Scientist: The target is inositol-phosphate phosphatase: MLRVAMSHPDYTTPEQKRALLGLAEPGVEARPCGSAGLEYLAVARGDLDAVAFSWELAWDHAAGLLLVTEAGGAHLTVAGEPFRITGPNVLPFTAARDEATARRIRELLT

The starting nanobody, numbered sequentially along its chain, is: QVQLQESGGGLVQPGGSLRLSCAASGFTINNYGMGWFRQAPGKEREFVAASVSLLDLTNYADSVKGRFTISTDNAKNTVYLQMNSLNSGDTAVYYCAAGHAKRIYGGYESEDDYWGQGTQVTVSS

Backbone model:
């Protein structure tokens, strides 16, 4: 069971919602993101397996991505590249507890 | 054990309405694509409507747009199909299905999907 926090449907376009369809799958427990920073902390602590986000704003992601990578995690866009704080990125992207989990989430999203 | 149980079918006059229910157990509907499909005698089963409650997405077959509404109640783990302005072409057995959201949302089936036993809807004068 993969535990994933994702971009909240109240704040996404229909196209952004459709890009996340792969997360509605058996073996994945996905939920809307509350606070990006707290979700990143949950990944770093092992309380969450990954996030899957549809936006690029650097202040939402920079510290959280560092926390995740320092805890042994990884991040990938759906294009298979690391997420770039300065952009541009092919969205959505995932940041996960480890590289294997990041790859698994990317597979679900593509 | 995964189970989908449809209810609410019956006999209705043209122009009438029915509300179908699909109660799910053994899984949380939020993690699945939930769909309604129907099969008329002698025809292939066809897509009617889909809901992905996790993402607040719905999709409908062209033949039912504007007349049917799919909805969910996550607290009851139940999917509904409100059917209005029924006509004889809507006569079929209606099945609830659960599967991968991308496929169900797109209106496609898989042998790996979970299915209810169906509920009969008959529209006749």

Colleague: Every structure and binding outcome here is predicted rather than measured.

Scientist: The first candidate is D56Q, in the binder's CDR2, where the aspartate lies near target D10. What happens?

Colleague: Predicted affinity rises, and this becomes the template, the best design so far and the basis for comparison. Glutamine hydrogen-bonds to target D10 and rests against P9. Removing the repulsion between negative charges probably helps.

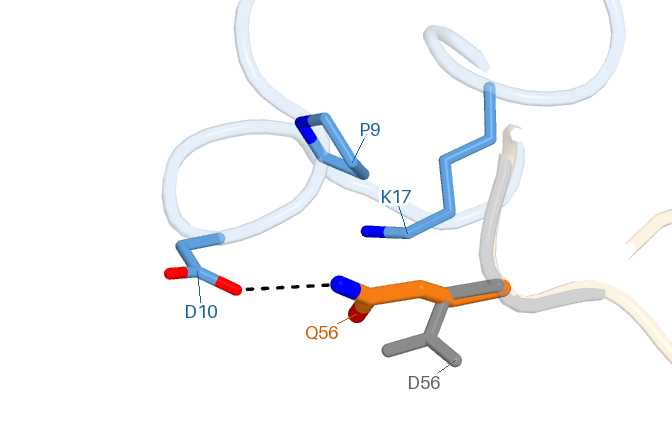
D56Q, with the old side chain gray, the new one orange, and target P9, D10 and K17 blue. Here and below, any dashes link polar atoms that lie close in one sampled model; the description keeps to bonds found in a majority of the models.

Scientist: L55, also in CDR2, sits against target M6, L20 and L21. What about L55W?

Colleague: Predicted affinity falls sharply. Tryptophan additionally reaches target L23, A24 and A30 and bonds to the L20 backbone, but binder N31 loses its backbone hydrogen bond with target E25. The bulky ring may push neighbouring residues out of place.

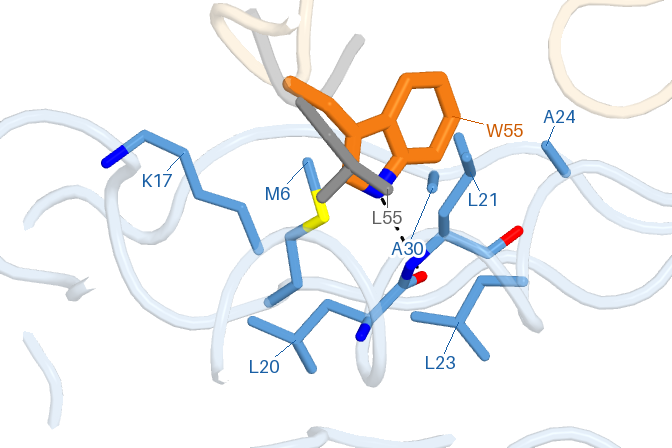
L55W among target M6, L20, L21, L23, A24 and A30.

Scientist: In CDR3, Y105 leans on target R18 and L21. How does Y105F do?

Colleague: Predicted affinity holds about level, so the template stays. Phenylalanine keeps the same partners, suggesting that the hydroxyl adds little.

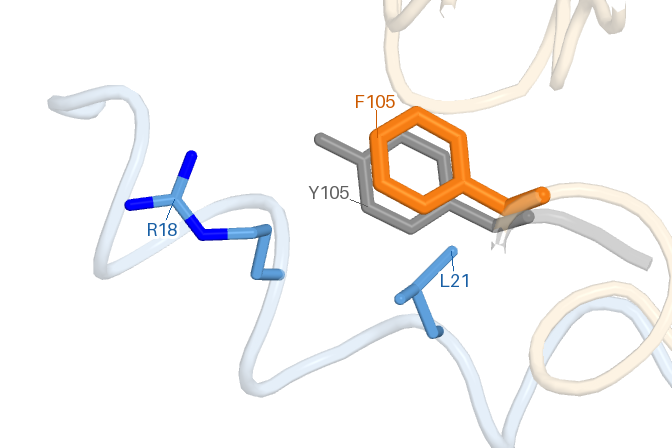
Y105F beside target R18 and L21.

Scientist: What about L55G, removing the side chain that meets target M6, L20 and L21?

Colleague: There is a large fall in predicted affinity. No reliable binding arrangement emerges, probably because glycine cannot fill that hydrophobic patch.

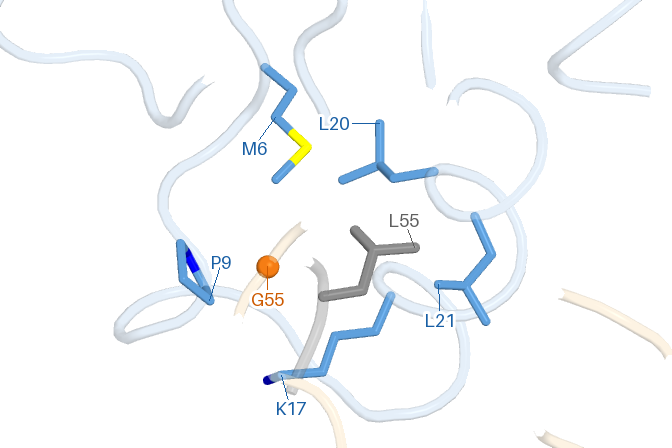
L55G with target M6, L20 and L21.

Scientist: G106 in CDR3 has no consistent contact with the target. What does G106Y do?

Colleague: Predicted affinity rises, and the replacement joins the template. Tyrosine lies against target L21, while binder K102 loses its hydrogen bond to the target's T110 backbone. The benefit could come from that packing or simply from replacing a flexible glycine.

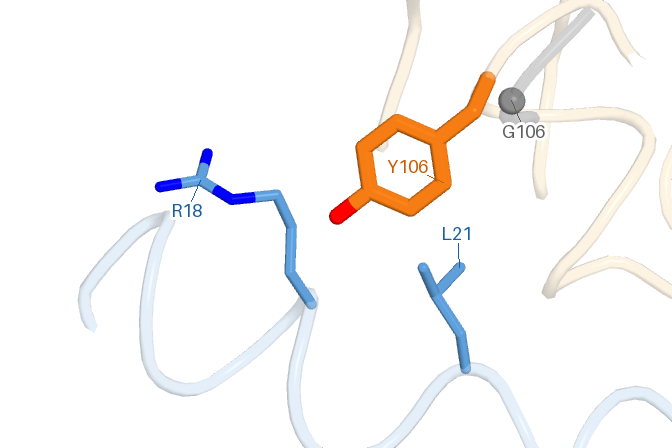
G106Y near target R18 and L21.

Scientist: Next is N30Y+H100R. N30 in CDR1 grazes target A30, and H100 in CDR3 both touches and hydrogen-bonds to target E25.

Colleague: The pair raises predicted affinity, so both enter the template. Y30 only brushes target A30 and P32, and R100 rests on target E25 without the hydrogen bond. Binder N31 gains a bond to the target's A30 backbone, and binder L54 reaches target R31. The loops may seat better, but neither replacement can be credited alone.

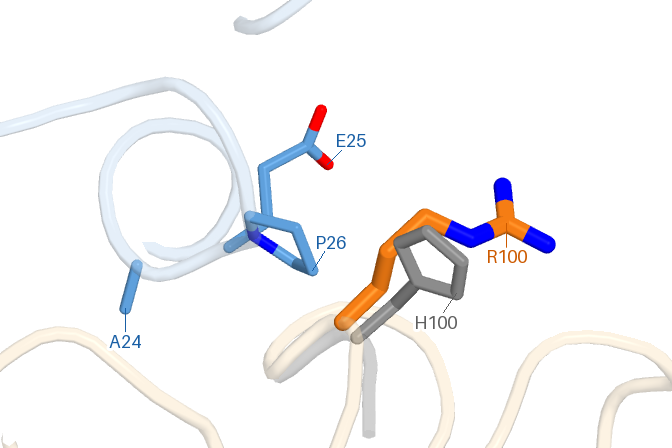
H100R beside target A24, E25 and P26.

Scientist: With R100 on target E25, and Y105 on target R18 and L21, how does R100F+Y105F fare?

Colleague: Predicted affinity falls. F100 touches target E25 and P26, and F105 keeps the tyrosine's partners. Since Y105F was neutral earlier, the likelier cause is losing a positive charge beside the acidic E25.

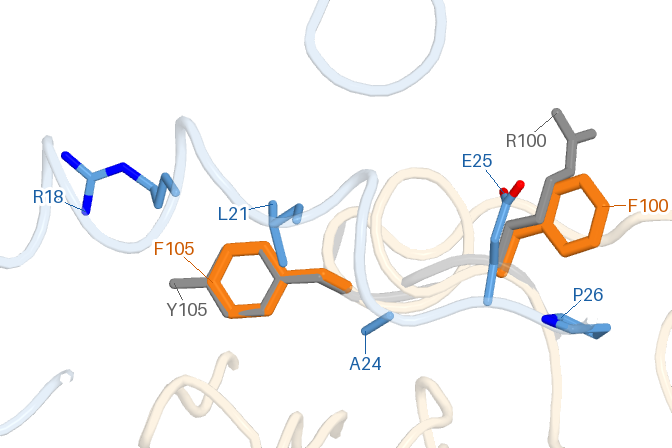
R100F+Y105F with target R18, L21, E25 and P26.

Scientist: And if those same residues, facing target E25, R18 and L21, become lysines in R100K+Y105K?

Colleague: That lowers predicted affinity too. K100 still meets target E25, but K105 retains only target L21. Lysine lacks the flat ring and may be repelled by target R18, though either replacement could contribute.

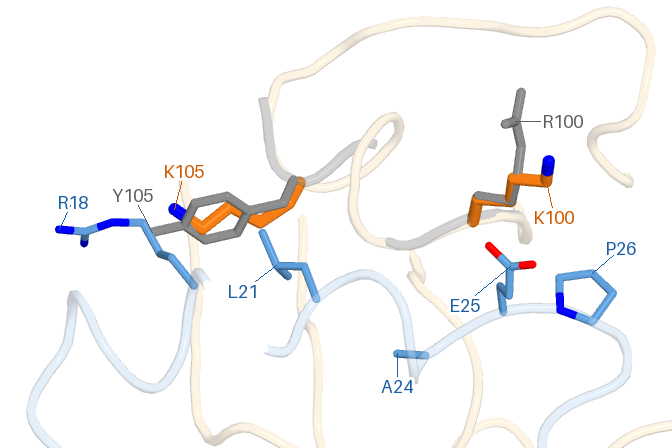
R100K+Y105K with target R18, L21 and E25.

Scientist: In CDR2, L55 covers target M6, L20 and L21, while L57 lies along target K17, R18 and L21. What about L55D+L57Q?

Colleague: Predicted affinity falls steeply, and the complex cannot be placed with confidence. Polar side chains presumably suit this surface poorly, as burying a charge is costly, but the two effects aren't separated.

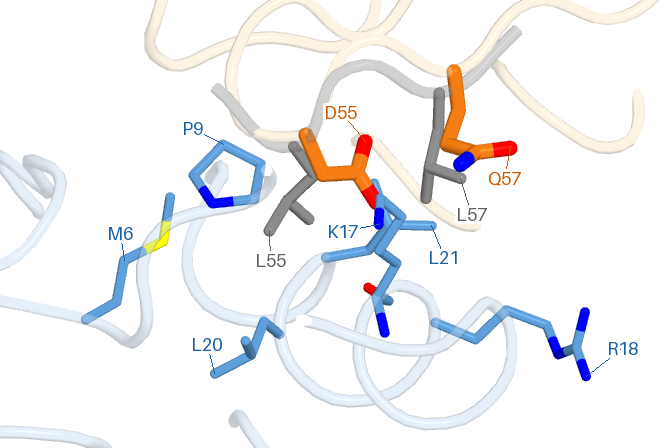
L55D+L57Q with target M6, K17, R18, L20 and L21.

Scientist: Consider A101Y+K102R in CDR3. A101 touches target A24, and their backbones hydrogen-bond. K102 contacts target L21 and bonds to the L108 backbone.

Colleague: The fall in predicted affinity is large. Y101 touches target A24 without the backbone bond, and in CDR1, N31 loses its bonds to target E25 and A30 while Y32 leaves target P26. R102 bonds to the target backbone at L108 and T110, and binder R100 gains a salt bridge with target E25. Those gains apparently cannot offset the disruption, which may come from added bulk.

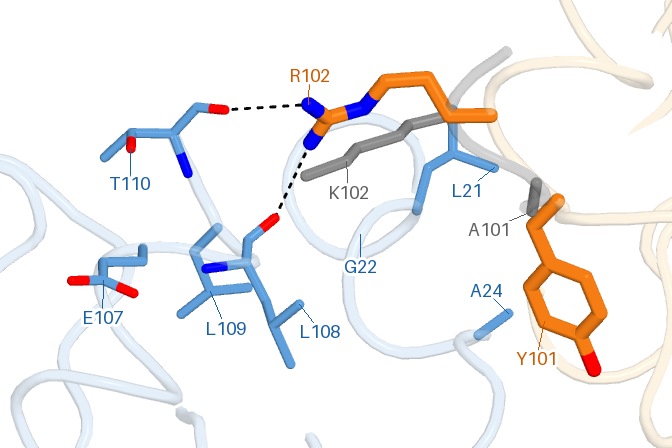
A101Y+K102R with target L21, A24, L108 and T110.

Scientist: What if only that alanine against target A24 changes, as A101I?

Colleague: Again predicted affinity falls a long way. Isoleucine still touches target A24, but the backbone bond and the same CDR1 contacts disappear. This suggests that position 101 must be small for the backbones to meet.

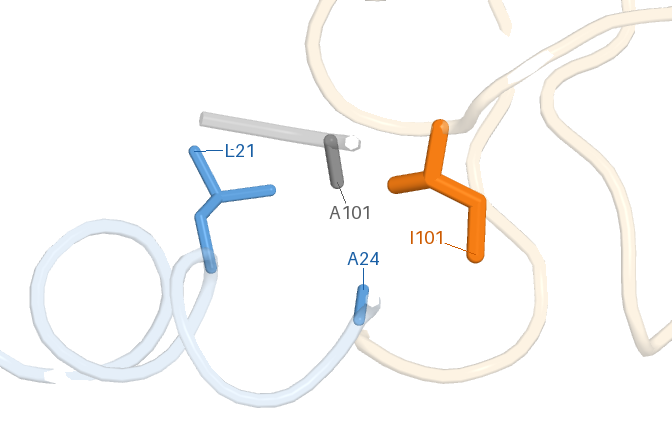
A101I beside target L21 and A24.

Scientist: E109 in CDR3 makes no lasting target contact. How does E109P compare?

Colleague: Predicted affinity is essentially unchanged, and the template keeps glutamate. Proline makes no steady contact either, which probably explains the tolerance.

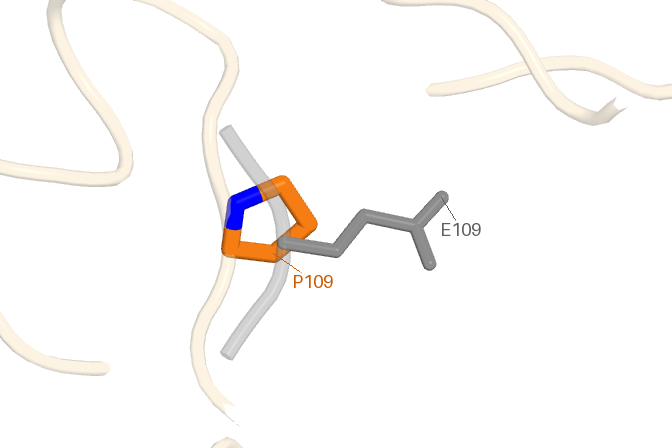
E109P, with no target residue near enough to draw.

Scientist: Then Y32W+Q56L? Binder Y32 rests on target P26, and Q56 meets target P9 and bonds to D10.

Colleague: Predicted affinity stays about the same, so neither is kept. W32 spans target E25 and P26, while L56 keeps target P9 without the hydrogen bond. Avoiding negative charge at 56 may matter more than that bond, unless the replacements offset each other.

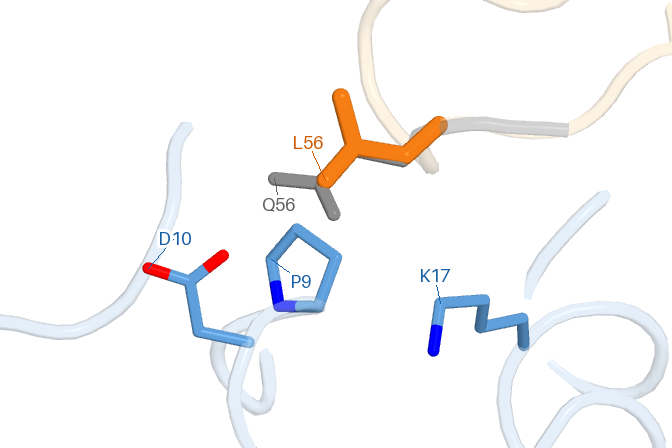
Q56L near target P9, D10 and K17.

Scientist: How about Y32R+L54R? Y32 contacts target P26, and L54 in CDR2 nestles among target M6, L23, A24, A30 and R31.

Colleague: Predicted affinity falls heavily, with no dependable model of the complex. A charge in L54's largely nonpolar surroundings is a plausible cause, though this pair cannot establish it.

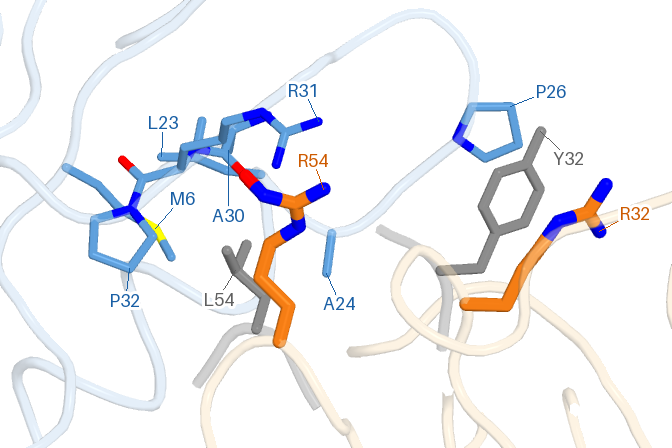
Y32R+L54R with target M6, L23, A24, P26, A30 and R31.

Scientist: The template's Y106 lies against target L21. What does Y106N do?

Colleague: It leaves predicted affinity roughly where it is, and tyrosine stays. Asparagine only skims target L21, while binder K102 regains its bond to the target's T110 backbone. The ring seems dispensable, so the earlier gain may owe more to replacing glycine.

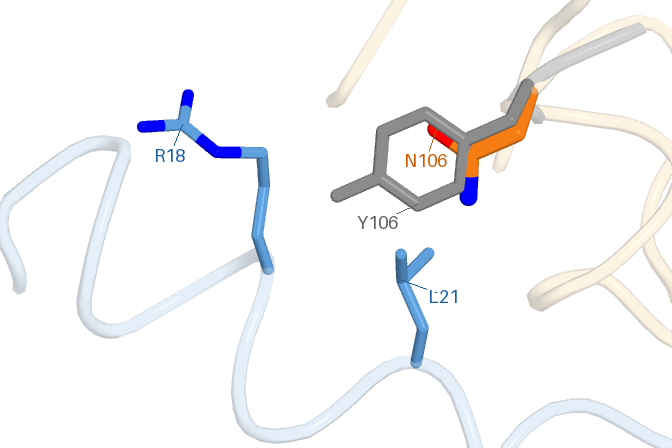
Y106N near target R18 and L21.

Scientist: Back at the leucine on target M6, L20 and L21, what comes of L55R?

Colleague: A steep fall in predicted affinity. The binder finds no convincing placement, probably because a long, charged side chain is a poor match for that hydrophobic patch.

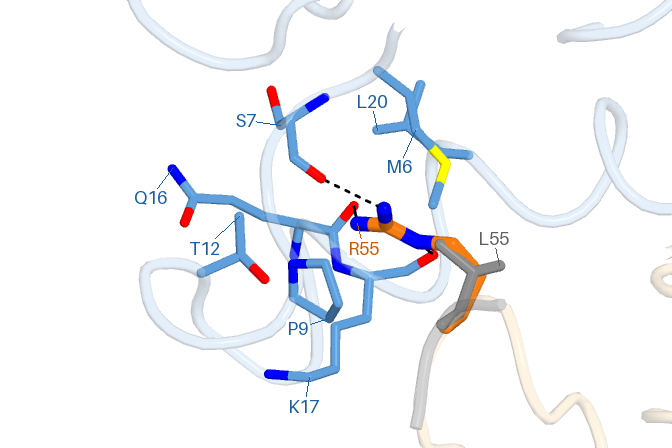
L55R with target M6, P9, K17 and L20.

Scientist: And L55Y+R100K, changing that same leucine along with the arginine on target E25?

Colleague: Predicted affinity falls far below the template's. Y55 touches target M6, K17 and L20 but misses L21, while K100 stays on target E25. Binder L54 loses target L23 and R31, and binder Q56 its bond to target D10. As with tryptophan, the ring may displace CDR2, although the lysine could share responsibility.

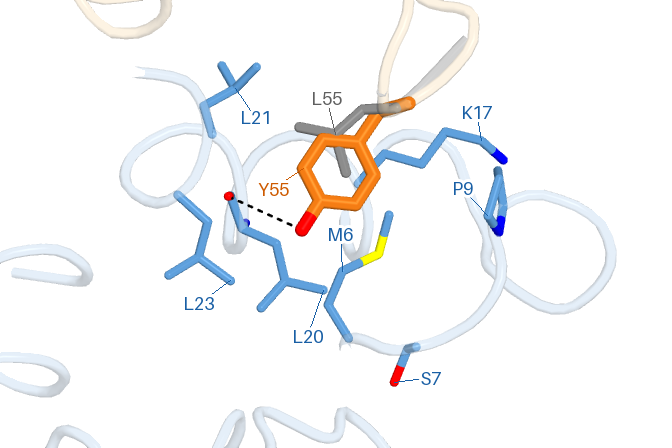
L55Y with target M6, K17, L20 and L21.

Scientist: What does L54R do alone, where leucine meets target M6, L23, A24, A30 and R31?

Colleague: Predicted affinity falls sharply. Arginine touches target A24 and bonds to the L23 and V28 backbones, and binder R100 gains a salt bridge with target E25. However, binder N31 and A101 lose their hydrogen bonds to the target backbone. Accommodating arginine seems to unseat the neighbouring loops.

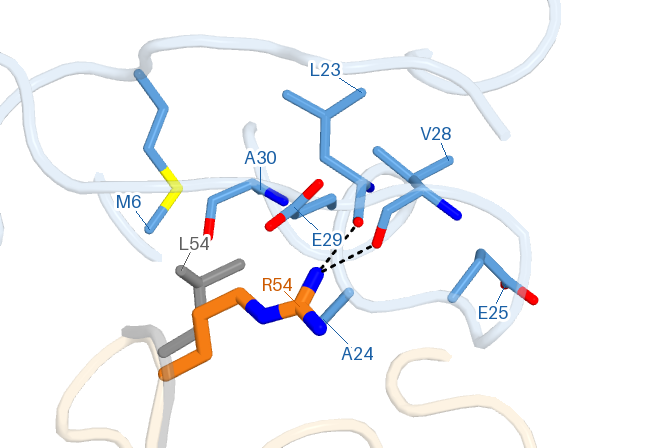
L54R with target M6, L23, A24, V28 and A30.

Scientist: Which design is best overall?

Colleague: The template carrying N30Y+D56Q+H100R+G106Y, with a confidently modelled interface and predicted affinity far above the starting design's: QVQLQESGGGLVQPGGSLRLSCAASGFTIYNYGMGWFRQAPGKEREFVAASVSLLQLTNYADSVKGRFTISTDNAKNTVYLQMNSLNSGDTAVYYCAAGRAKRIYYGYESEDDYWGQGTQVTVSS

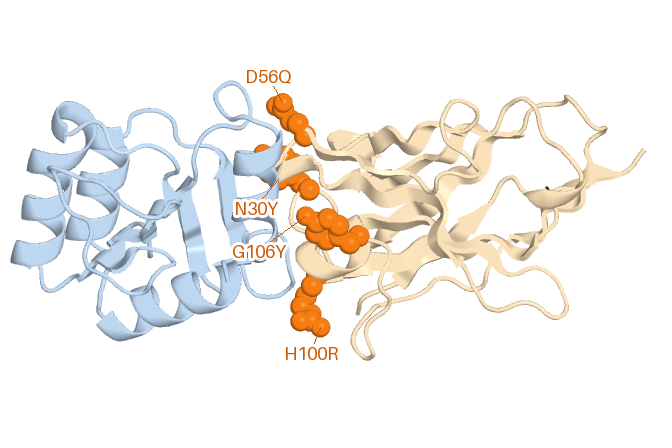
The final complex, with the target pale blue, the binder pale orange and the side chains that differ from the start as orange spheres.

Scientist: So what does this target want from a binder?

Colleague: The predictions favor a hydrophobic CDR2, with leucines at 54, 55 and 57 covering the target surface around M6, L20, L21 and A24. Position 55 looks especially selective, since glycine, tryptophan and arginine each sharply lower predicted affinity. Leucine also suits 54 much better than arginine does, while 57 is never changed alone.

They also favor a small residue at binder 101 and intact backbone hydrogen bonds from binder A101 and N31 to target A24 and E25. Around that core, they prefer an uncharged residue at 56 beside target D10, an aromatic ring at 105 against target R18 and L21, and tyrosine or asparagine rather than glycine at 106. Arginine at 100 beside target E25 is favored too, though its gain comes paired with tyrosine at 30.

What they disfavor is charge in the hydrophobic patch, extra bulk at binder 55 or 101, and new contacts that come at the expense of those backbone bonds.